Side-chain replacements in a minibinder against a bacterial DinB family protein

The binder covered a largely helical surface of a bacterial DinB family protein. At its centre, one target helix presented a stretch of leucine and valine side chains bordered by charged and polar residues, while neighbouring helices, a loop and the C-terminal segment formed the margins. The binder was an 81-residue protein of four helices, of which the second and fourth supplied most of the interface. All structures and effects on binding described here came from computation, not from experiment.

Target sequence: MGEQLWCVVGARESFARAIQAAKWSGFACSLSADETREGDAVRAGLSRSAAEVLAVIGDLDLADDDRCRFVLQLLEHEAAHQGQLIRYLYGLRLPIPTGWQARYALT

Starting binder sequence: MLTEAEMKMYREKFLEIVASGKTEFTDQEAMIGVMHLVAFKQSGKEGPEQEATYKFFMDQPDAKKKVKKLLIDVIDELTNN

A model of the two together, with the target as the first chain:
């Protein structure tokens, strides 16, 4: 779980840099190994990285194909991890949120 | 990781959308396209079919606006879960 969310935070931060610069500069995550094991630190990282993405896409020029391709790539990555969480919930026999089921056509 | 059944489902649903001739996708239809693209990357099948799928998806009217909206929605759902 923590390593999945570490990857989510890192991808958001790395693609936010790519969207801003129109250039991929590699993957890096701000969460340390210790923070990755701490629930409150992971939640803070999720909130912080979400704000970074929202900030860079808020003024996005939709005619800019290179930046929009990075936006799509981040969406692919985020959706892939949400799908992994759905499978985790199945393994625990926990309910899948109805909105997630509709989003991924699982009904 | 998508199962084989899921990858097949998203491919088939995407092809039905293409065959329908529609030019405006619902949020769910757009996510079907996104998940089909994920399947190419997961299976190591990036290439001409994947590029054609990408171009068809991104050539739709307002596709870039839809992608931006969906990213915001998915990020919010995952962050606040």
């Amino acid at each position: 779980m923590g390593e999945q969310l570490w990857c989510v935070v890192g991808a958001r931060e790395s693609f936010a840099r790519a969207i801003q610069a129109a250039k991929w500069s590699g993957f890096a995550c701000s969460l340390s190994a210790d923070e990755t094991r701490e629930g409150d630190a992971v939640r803070a990282g999720l909130s912080r990285s979400a704000a970074e993405v929202l900030a860079v896409i808020g003024d996005l020029d939709l005619a800019d194909d290179d930046r929009c391709r990075f936006v799509l790539q981040l969406l692919e990555h985020e959706a892939a991890h949400q799908g992994q969480l759905i499978r985790y919930l199945y393994g625990l026999r926990l309910p899948i949120p109805t909105g997630w089921q509709a989003r991924y056509a699982l009904t | 990781m998508l199962t084989e059944a899921e990858m097949k489902m998203y491919r088939e649903k995407f092809l039905e959308i293409v065959a329908s001739g529609k030019t405006e996708f619902t949020d769910q239809e757009a996510m079907i396209g996104v998940m089909h693209l994920v399947a190419f990357k997961q299976s190591g099948k990036e290439g001409p079919e994947q590029e054609a799928t990408y171009k068809f998806f991104m050539d739709q009217p307002d596709a870039k606006k839809k992608v931006k909206k969906l990213l915001i929605d998915v990020i919010d759902e995952l962050t606040n879960n």

Each variant carried one replacement in the binder and was compared with the template, meaning the best design up to that point. The starting binder was the first template.

1. L71F was expected to hurt binding. In the binder's fourth helix, Leu71 lay against target Leu74 and Leu75. Phenylalanine kept both partners and also reached target Val53 and Ile57, but contacts with target Leu62 and Ala105 disappeared elsewhere. The ring suited the hydrophobic surroundings chemically, so its bulk may have been the difficulty. Leucine was retained.

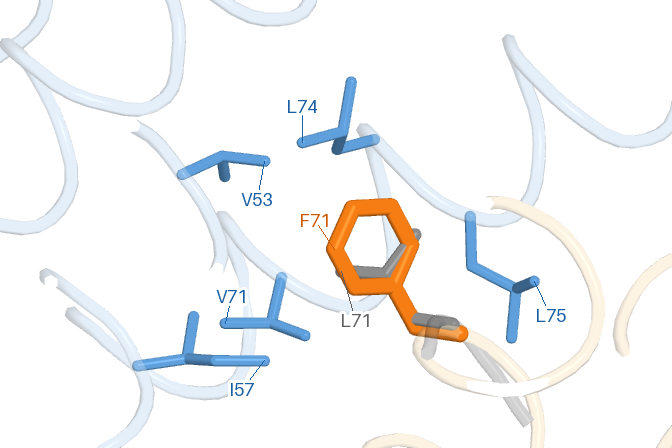
L71F is shown with the old side chain in gray, the new one in orange, and target Val53, Ile57, Val71, Leu74 and Leu75 in blue. Each close-up shows one of several predicted models, with close polar atoms joined by dashes; a bond that most other predictions lack is treated as absent in the text.

2. M31E was expected to make little difference. Met31, in the binder's second helix, touched target Leu75, Arg103 and Tyr104, whereas glutamate engaged only Arg103, forming a salt bridge. Binder Tyr10 and Gln28 also lost their hydrogen bonds to the target backbone. The new charge pair plausibly offset these losses, and the template stayed as it was.

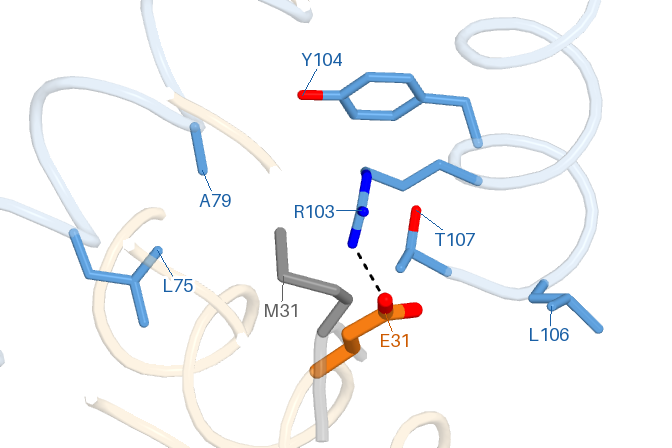
M31E is shown among target residues including Leu75, Ala79, Arg103 and Tyr104.

3. F40L was expected to help, and this variant became the template. Neither phenylalanine nor leucine at this second-helix position made lasting contact with the target. Elsewhere, binder Leu37 reached target Leu72, and binder Tyr54 met target Gln73 and hydrogen-bonded to Glu76. The same contacts had appeared in both preceding variants without benefit, so they did not by themselves explain the gain. An effect on the binder's own packing was possible.

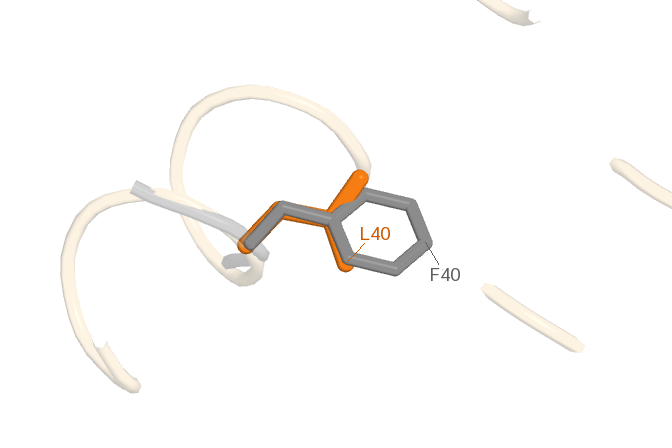
F40L is shown with no target residue near enough to be drawn.

4. K13R left predicted binding about the same. Lys13, in the binder's first helix, had no persistent partner on the target, and arginine only grazed target Ala105. Exchanging one positive side chain for another at the edge of the interface apparently mattered little, and lysine was kept.

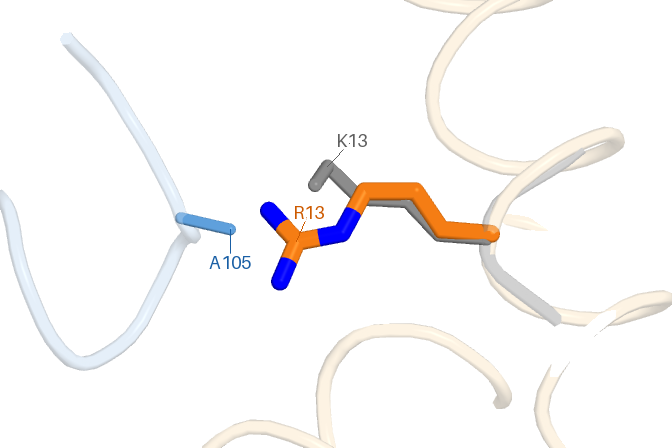
K13R is shown beside target Ala105.

5. L70Y was expected to hurt substantially. Both leucine and tyrosine at this fourth-helix position rested on target Leu75, so the larger residue found no new partner, and binder Glu77 lost its hydrogen bond to target Gln82. A rigid ring with a polar hydroxyl probably fitted poorly where two leucines had met. The variant was discarded.

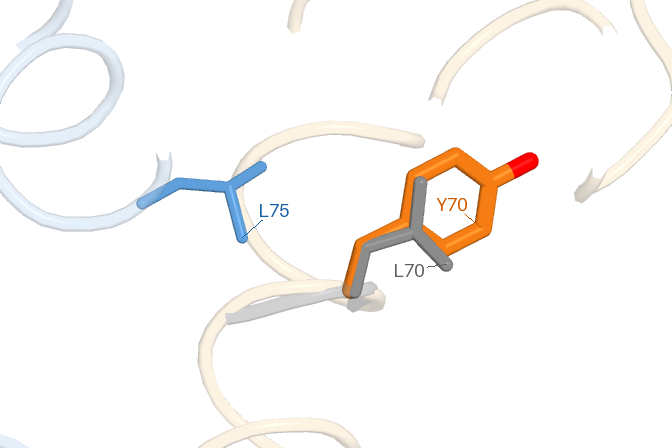
L70Y is shown next to target Leu75.

6. T3E was expected to hurt and was not carried forward. In the binder's N-terminal loop, threonine and glutamate alike only brushed target Arg87, and the added negative charge produced no salt bridge. Target Gln82 exchanged its hydrogen bond with binder Glu77 for one with the backbone of binder Val74. These small shifts offered no clear explanation.

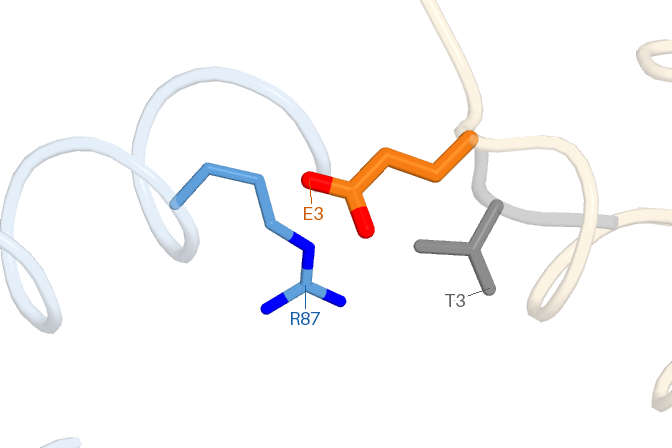
T3E is shown with target Arg87.

7. M1F was expected to hurt binding considerably. The binder's Met1 had hydrogen-bonded through its backbone to target Arg87. Phenylalanine instead lay across target Ala80, Gly83, Gln84 and Arg87, without that bond. The ring may have drawn the terminus out of its hydrogen-bonding position while covering polar groups it could not satisfy. The template was unchanged.

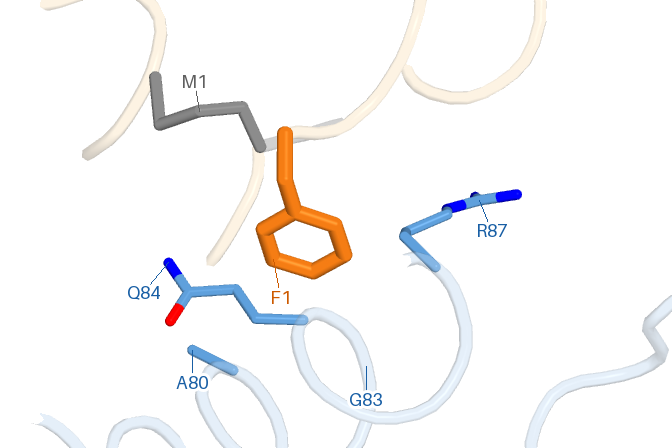
M1F is shown alongside target Ala80, Gly83, Gln84 and Arg87.

8. E77S was predicted to be roughly neutral. Near the end of the binder's fourth helix, Glu77 formed hydrogen bonds with target Gln82 and Trp100 and a salt bridge with Arg103. Serine hydrogen-bonded to Gln82 and Arg103, giving up the charge pair and the bond to Trp100. A small polar group thus seemed sufficient here, although glutamate remained in the template.

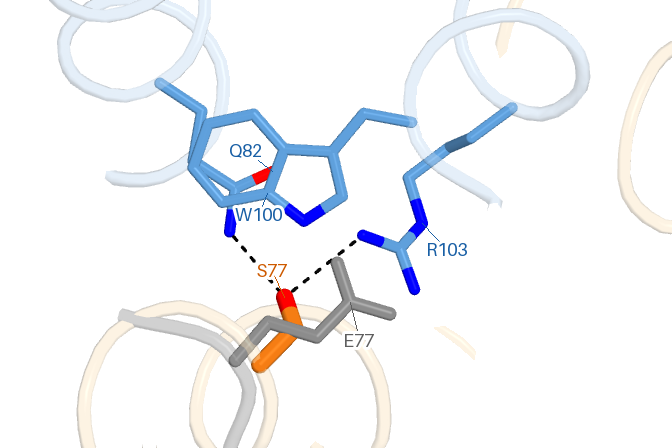
E77S is shown with target Gln82, Trp100 and Arg103.

9. T3N was expected to hurt. Asparagine, like threonine, made only glancing contact with target Arg87. Farther away, binder Tyr54 lost its contact with target Gln73 and its hydrogen bond to Glu76, and binder Met58 parted from target Asp65. Threonine often caps the start of a helix, and a local structural role of that kind might account for both results at position 3. It was retained.

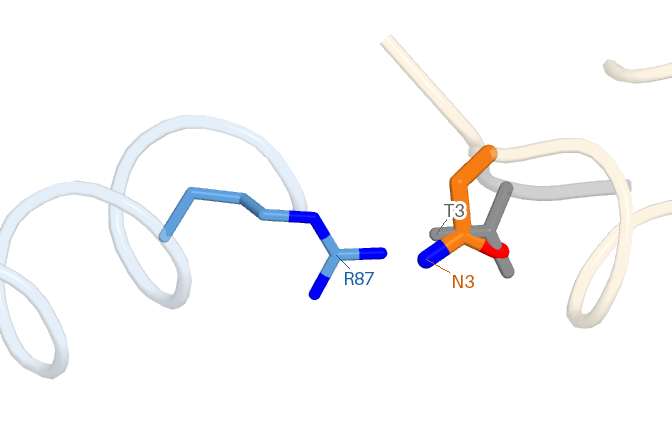
T3N is shown near target Arg87.

10. H36Y was expected neither to help nor to hurt. This second-helix position had no sustained contact with the target as either histidine or tyrosine, which probably explained its tolerance. Binder Leu78 lost contact with target Gln82 at no evident cost, and the replacement was not adopted.

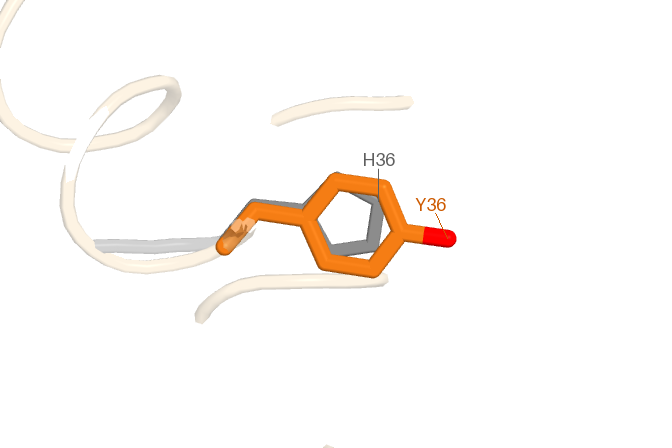
H36Y is shown without target residues, none being close enough to draw.

11. M1G was expected to help, and it joined F40L in the template. Glycine preserved the backbone hydrogen bond to target Arg87 and added one to Gln84, while binder Met31 gained contact with target Ala79. Lacking a side chain, the terminus could presumably settle more freely against these polar residues. This reading also fitted the poor result with bulky phenylalanine.

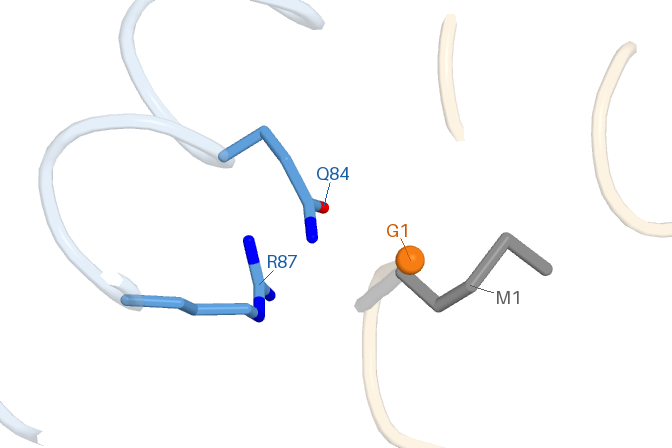
M1G is shown beside target Gln84 and Arg87.

12. L37F was expected to hurt markedly. In the binder's second helix, Leu37 touched target Leu72 and Glu76, as did the phenylalanine that replaced it. However, binder Tyr54 lost both its packing against Glu76 and its hydrogen bond to it, and binder Met31 left target Ala79. The ring may have crowded a patch already shared with Tyr54, and leucine was kept.

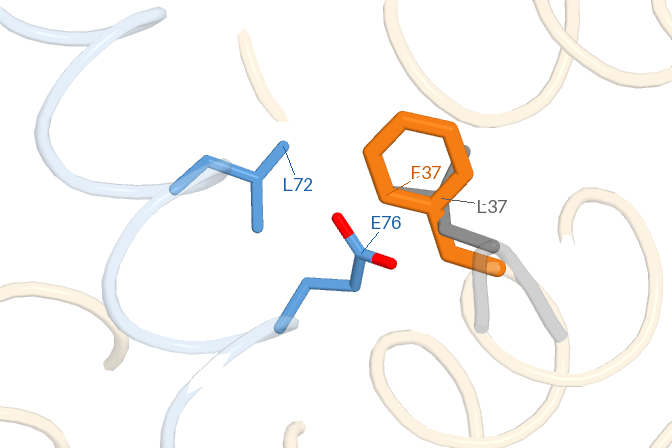
L37F is shown against target Leu72 and Glu76.

13. Q28E had no appreciable effect on predicted binding and was not retained. Gln28, in the binder's second helix, hydrogen-bonded to the backbone of target Ala102 and touched Ala105. Glutamate, which lacks the amide donor, held neither contact. Binder Leu78 and Asn81 reached target Trp100 and Pro97, respectively, perhaps in compensation. The bond from binder Gly1 to target Gln84 also disappeared, suggesting that it was not the sole source of glycine's advantage.

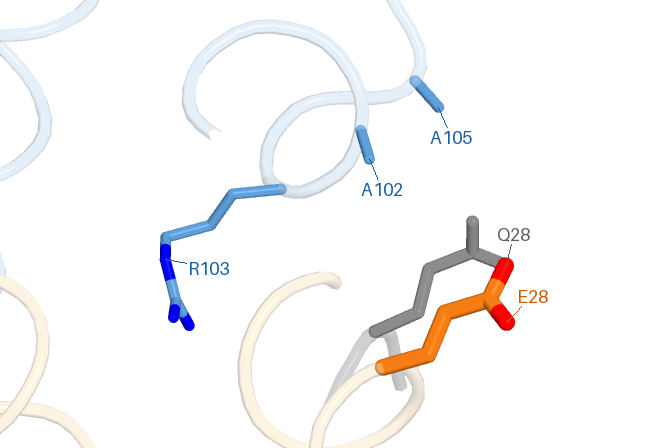
Q28E is shown with target Ala102, Arg103 and Ala105.

14. L70F was expected to hurt. Phenylalanine maintained leucine's contact with target Leu75 and extended to Tyr88, but hydrogen bonds from binder Gly1, Tyr10 and Gln28 to target Gln84, Tyr104 and Ala102, respectively, were lost. Together with L70Y, this suggested that an aromatic ring was itself unfavourable here, with tyrosine's hydroxyl possibly adding to the cost. The template kept its leucine.

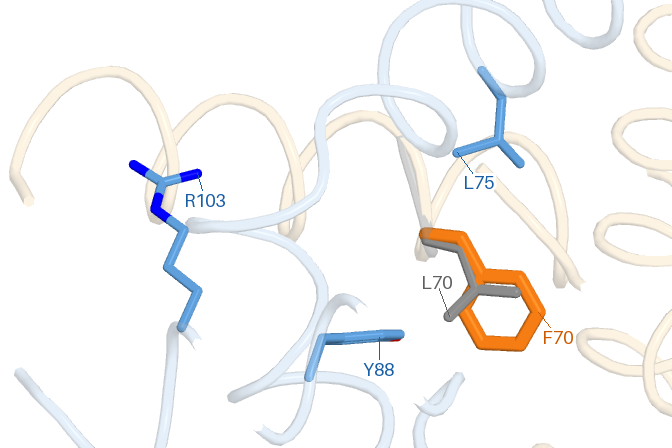
L70F is shown among target Leu75, Tyr88 and Arg103.

15. V67Y was expected to hurt binding and was set aside. Val67, in the binder's fourth helix, nestled among target Val71, Leu72 and Leu75. Tyrosine no longer touched Val71, and binder Leu70 lost contact with target Leu75. Although binder Leu71 picked up target Val71, the long aromatic side chain appeared to fit this cluster less well than compact valine.

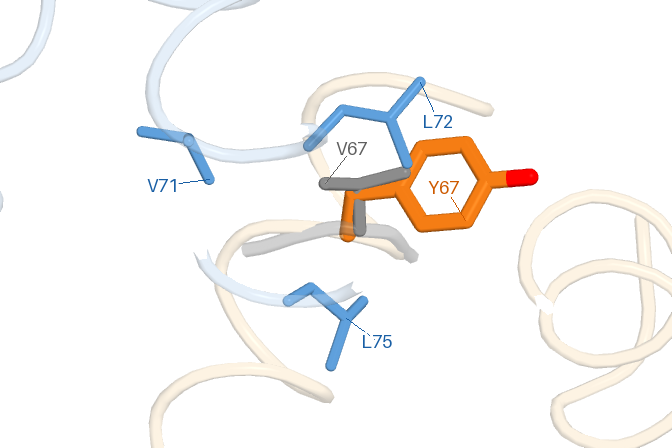
V67Y is shown with target Val71, Leu72 and Leu75.

16. F57L was expected to hurt severely. Phe57, in the binder's third helix, leaned on target Leu72, and leucine did likewise. Binder Met58 shifted from target Asp65 to Leu72, and binder Tyr54 ceased to lie against target Glu76. These changes hardly explained so large an effect, but the ring may have filled space that supported the binder's helices. Phenylalanine was preserved.

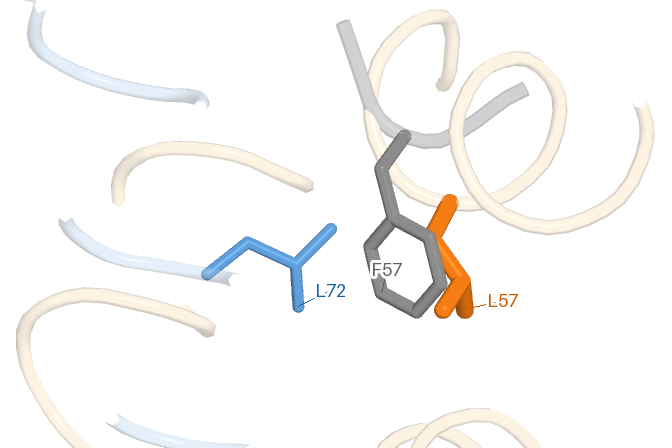
F57L is shown next to target Leu72.

17. L71A was expected to hurt. Where leucine had sat against target Leu74 and Leu75, alanine only skimmed target Ile57, Val71 and Leu75, and binder Val67 also lost its hold on Leu75. New contacts from binder Lys68 to target Leu60 and Leu62 did not make up the difference. A methyl group probably left this hydrophobic site underfilled, and the variant was dropped.

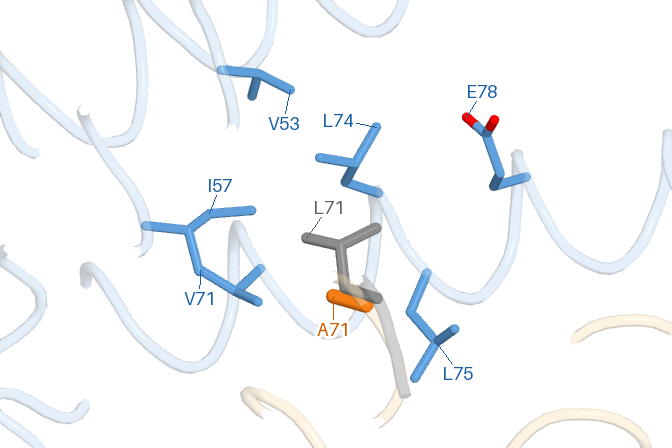
L71A is shown among target residues including Ile57, Val71, Leu74 and Leu75.

18. L71F, now made on the M1G/F40L template, was expected to hurt greatly. The ring again added target Val53 and Ile57 to leucine's partners, while binder Gly1, Gln28 and Met31 lost their respective interactions with target Gln84, Ala102 and Ala79. Extra bulk may have shifted the binder enough to loosen distant contacts. Leucine, which had fared better than both a smaller and a larger residue, stayed.

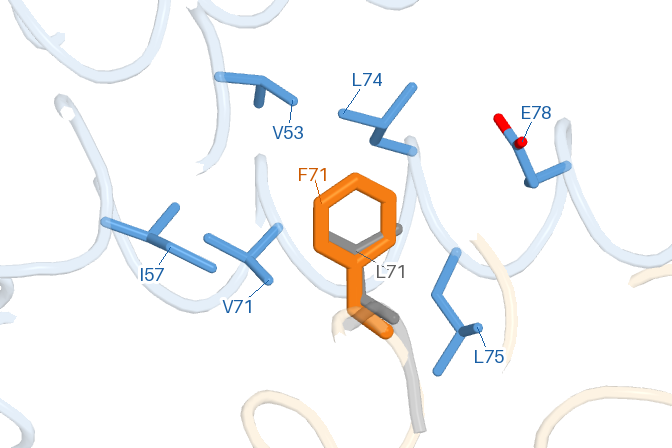
L71F is shown with target residues including Val53, Ile57, Leu74 and Leu75.

19. V67W was expected to hurt substantially and was rejected. Like tyrosine, tryptophan kept valine's contacts with target Leu72 and Leu75 but not with Val71. Losses elsewhere included the backbone hydrogen bond from binder Gly1 to target Arg87. The heavier penalty for the larger ring was consistent with limited room at this position.

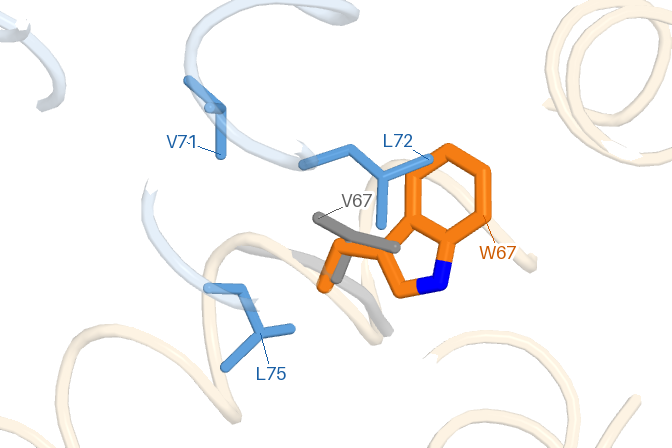
V67W is shown beside target Val71, Leu72 and Leu75.

The best design overall was variant 11, which carried M1G/F40L. Together these replacements were expected to help greatly relative to the starting binder, and the interface was predicted with confidence.

Final binder sequence: GLTEAEMKMYREKFLEIVASGKTEFTDQEAMIGVMHLVALKQSGKEGPEQEATYKFFMDQPDAKKKVKKLLIDVIDELTNN

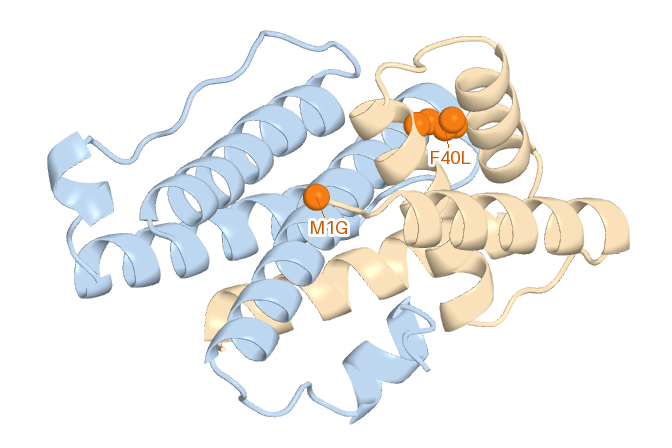
The whole final complex is shown with the target in pale blue, the binder in pale orange and the side chains that differ from the start as orange spheres.

The predictions favoured a binder that covered target Val71, Leu72, Leu74 and Leu75 with hydrophobic side chains of closely matched size: leucine at binder positions 37, 70 and 71, valine at 67 and phenylalanine at 57. Around this core, binder Glu6, Lys41, Glu51 and Lys64 formed salt bridges with target Arg87, Glu76, Arg69 and Asp65, respectively, and binder Tyr54 hydrogen-bonded to target Glu76, although none of these binder positions was varied. Binder positions 28, 31 and 77, facing the target's C-terminal segment, tolerated the polar replacements tried.

Beyond the core, the predictions favoured glycine at binder position 1, with its backbone available to target Gln84 and Arg87, threonine at position 3, and leucine at position 40, away from direct contact. They disfavoured aromatic rings at binder positions 1, 37, 67, 70 and 71, even where a ring touched more of the target, as well as the smaller side chains tried at 57 and 71.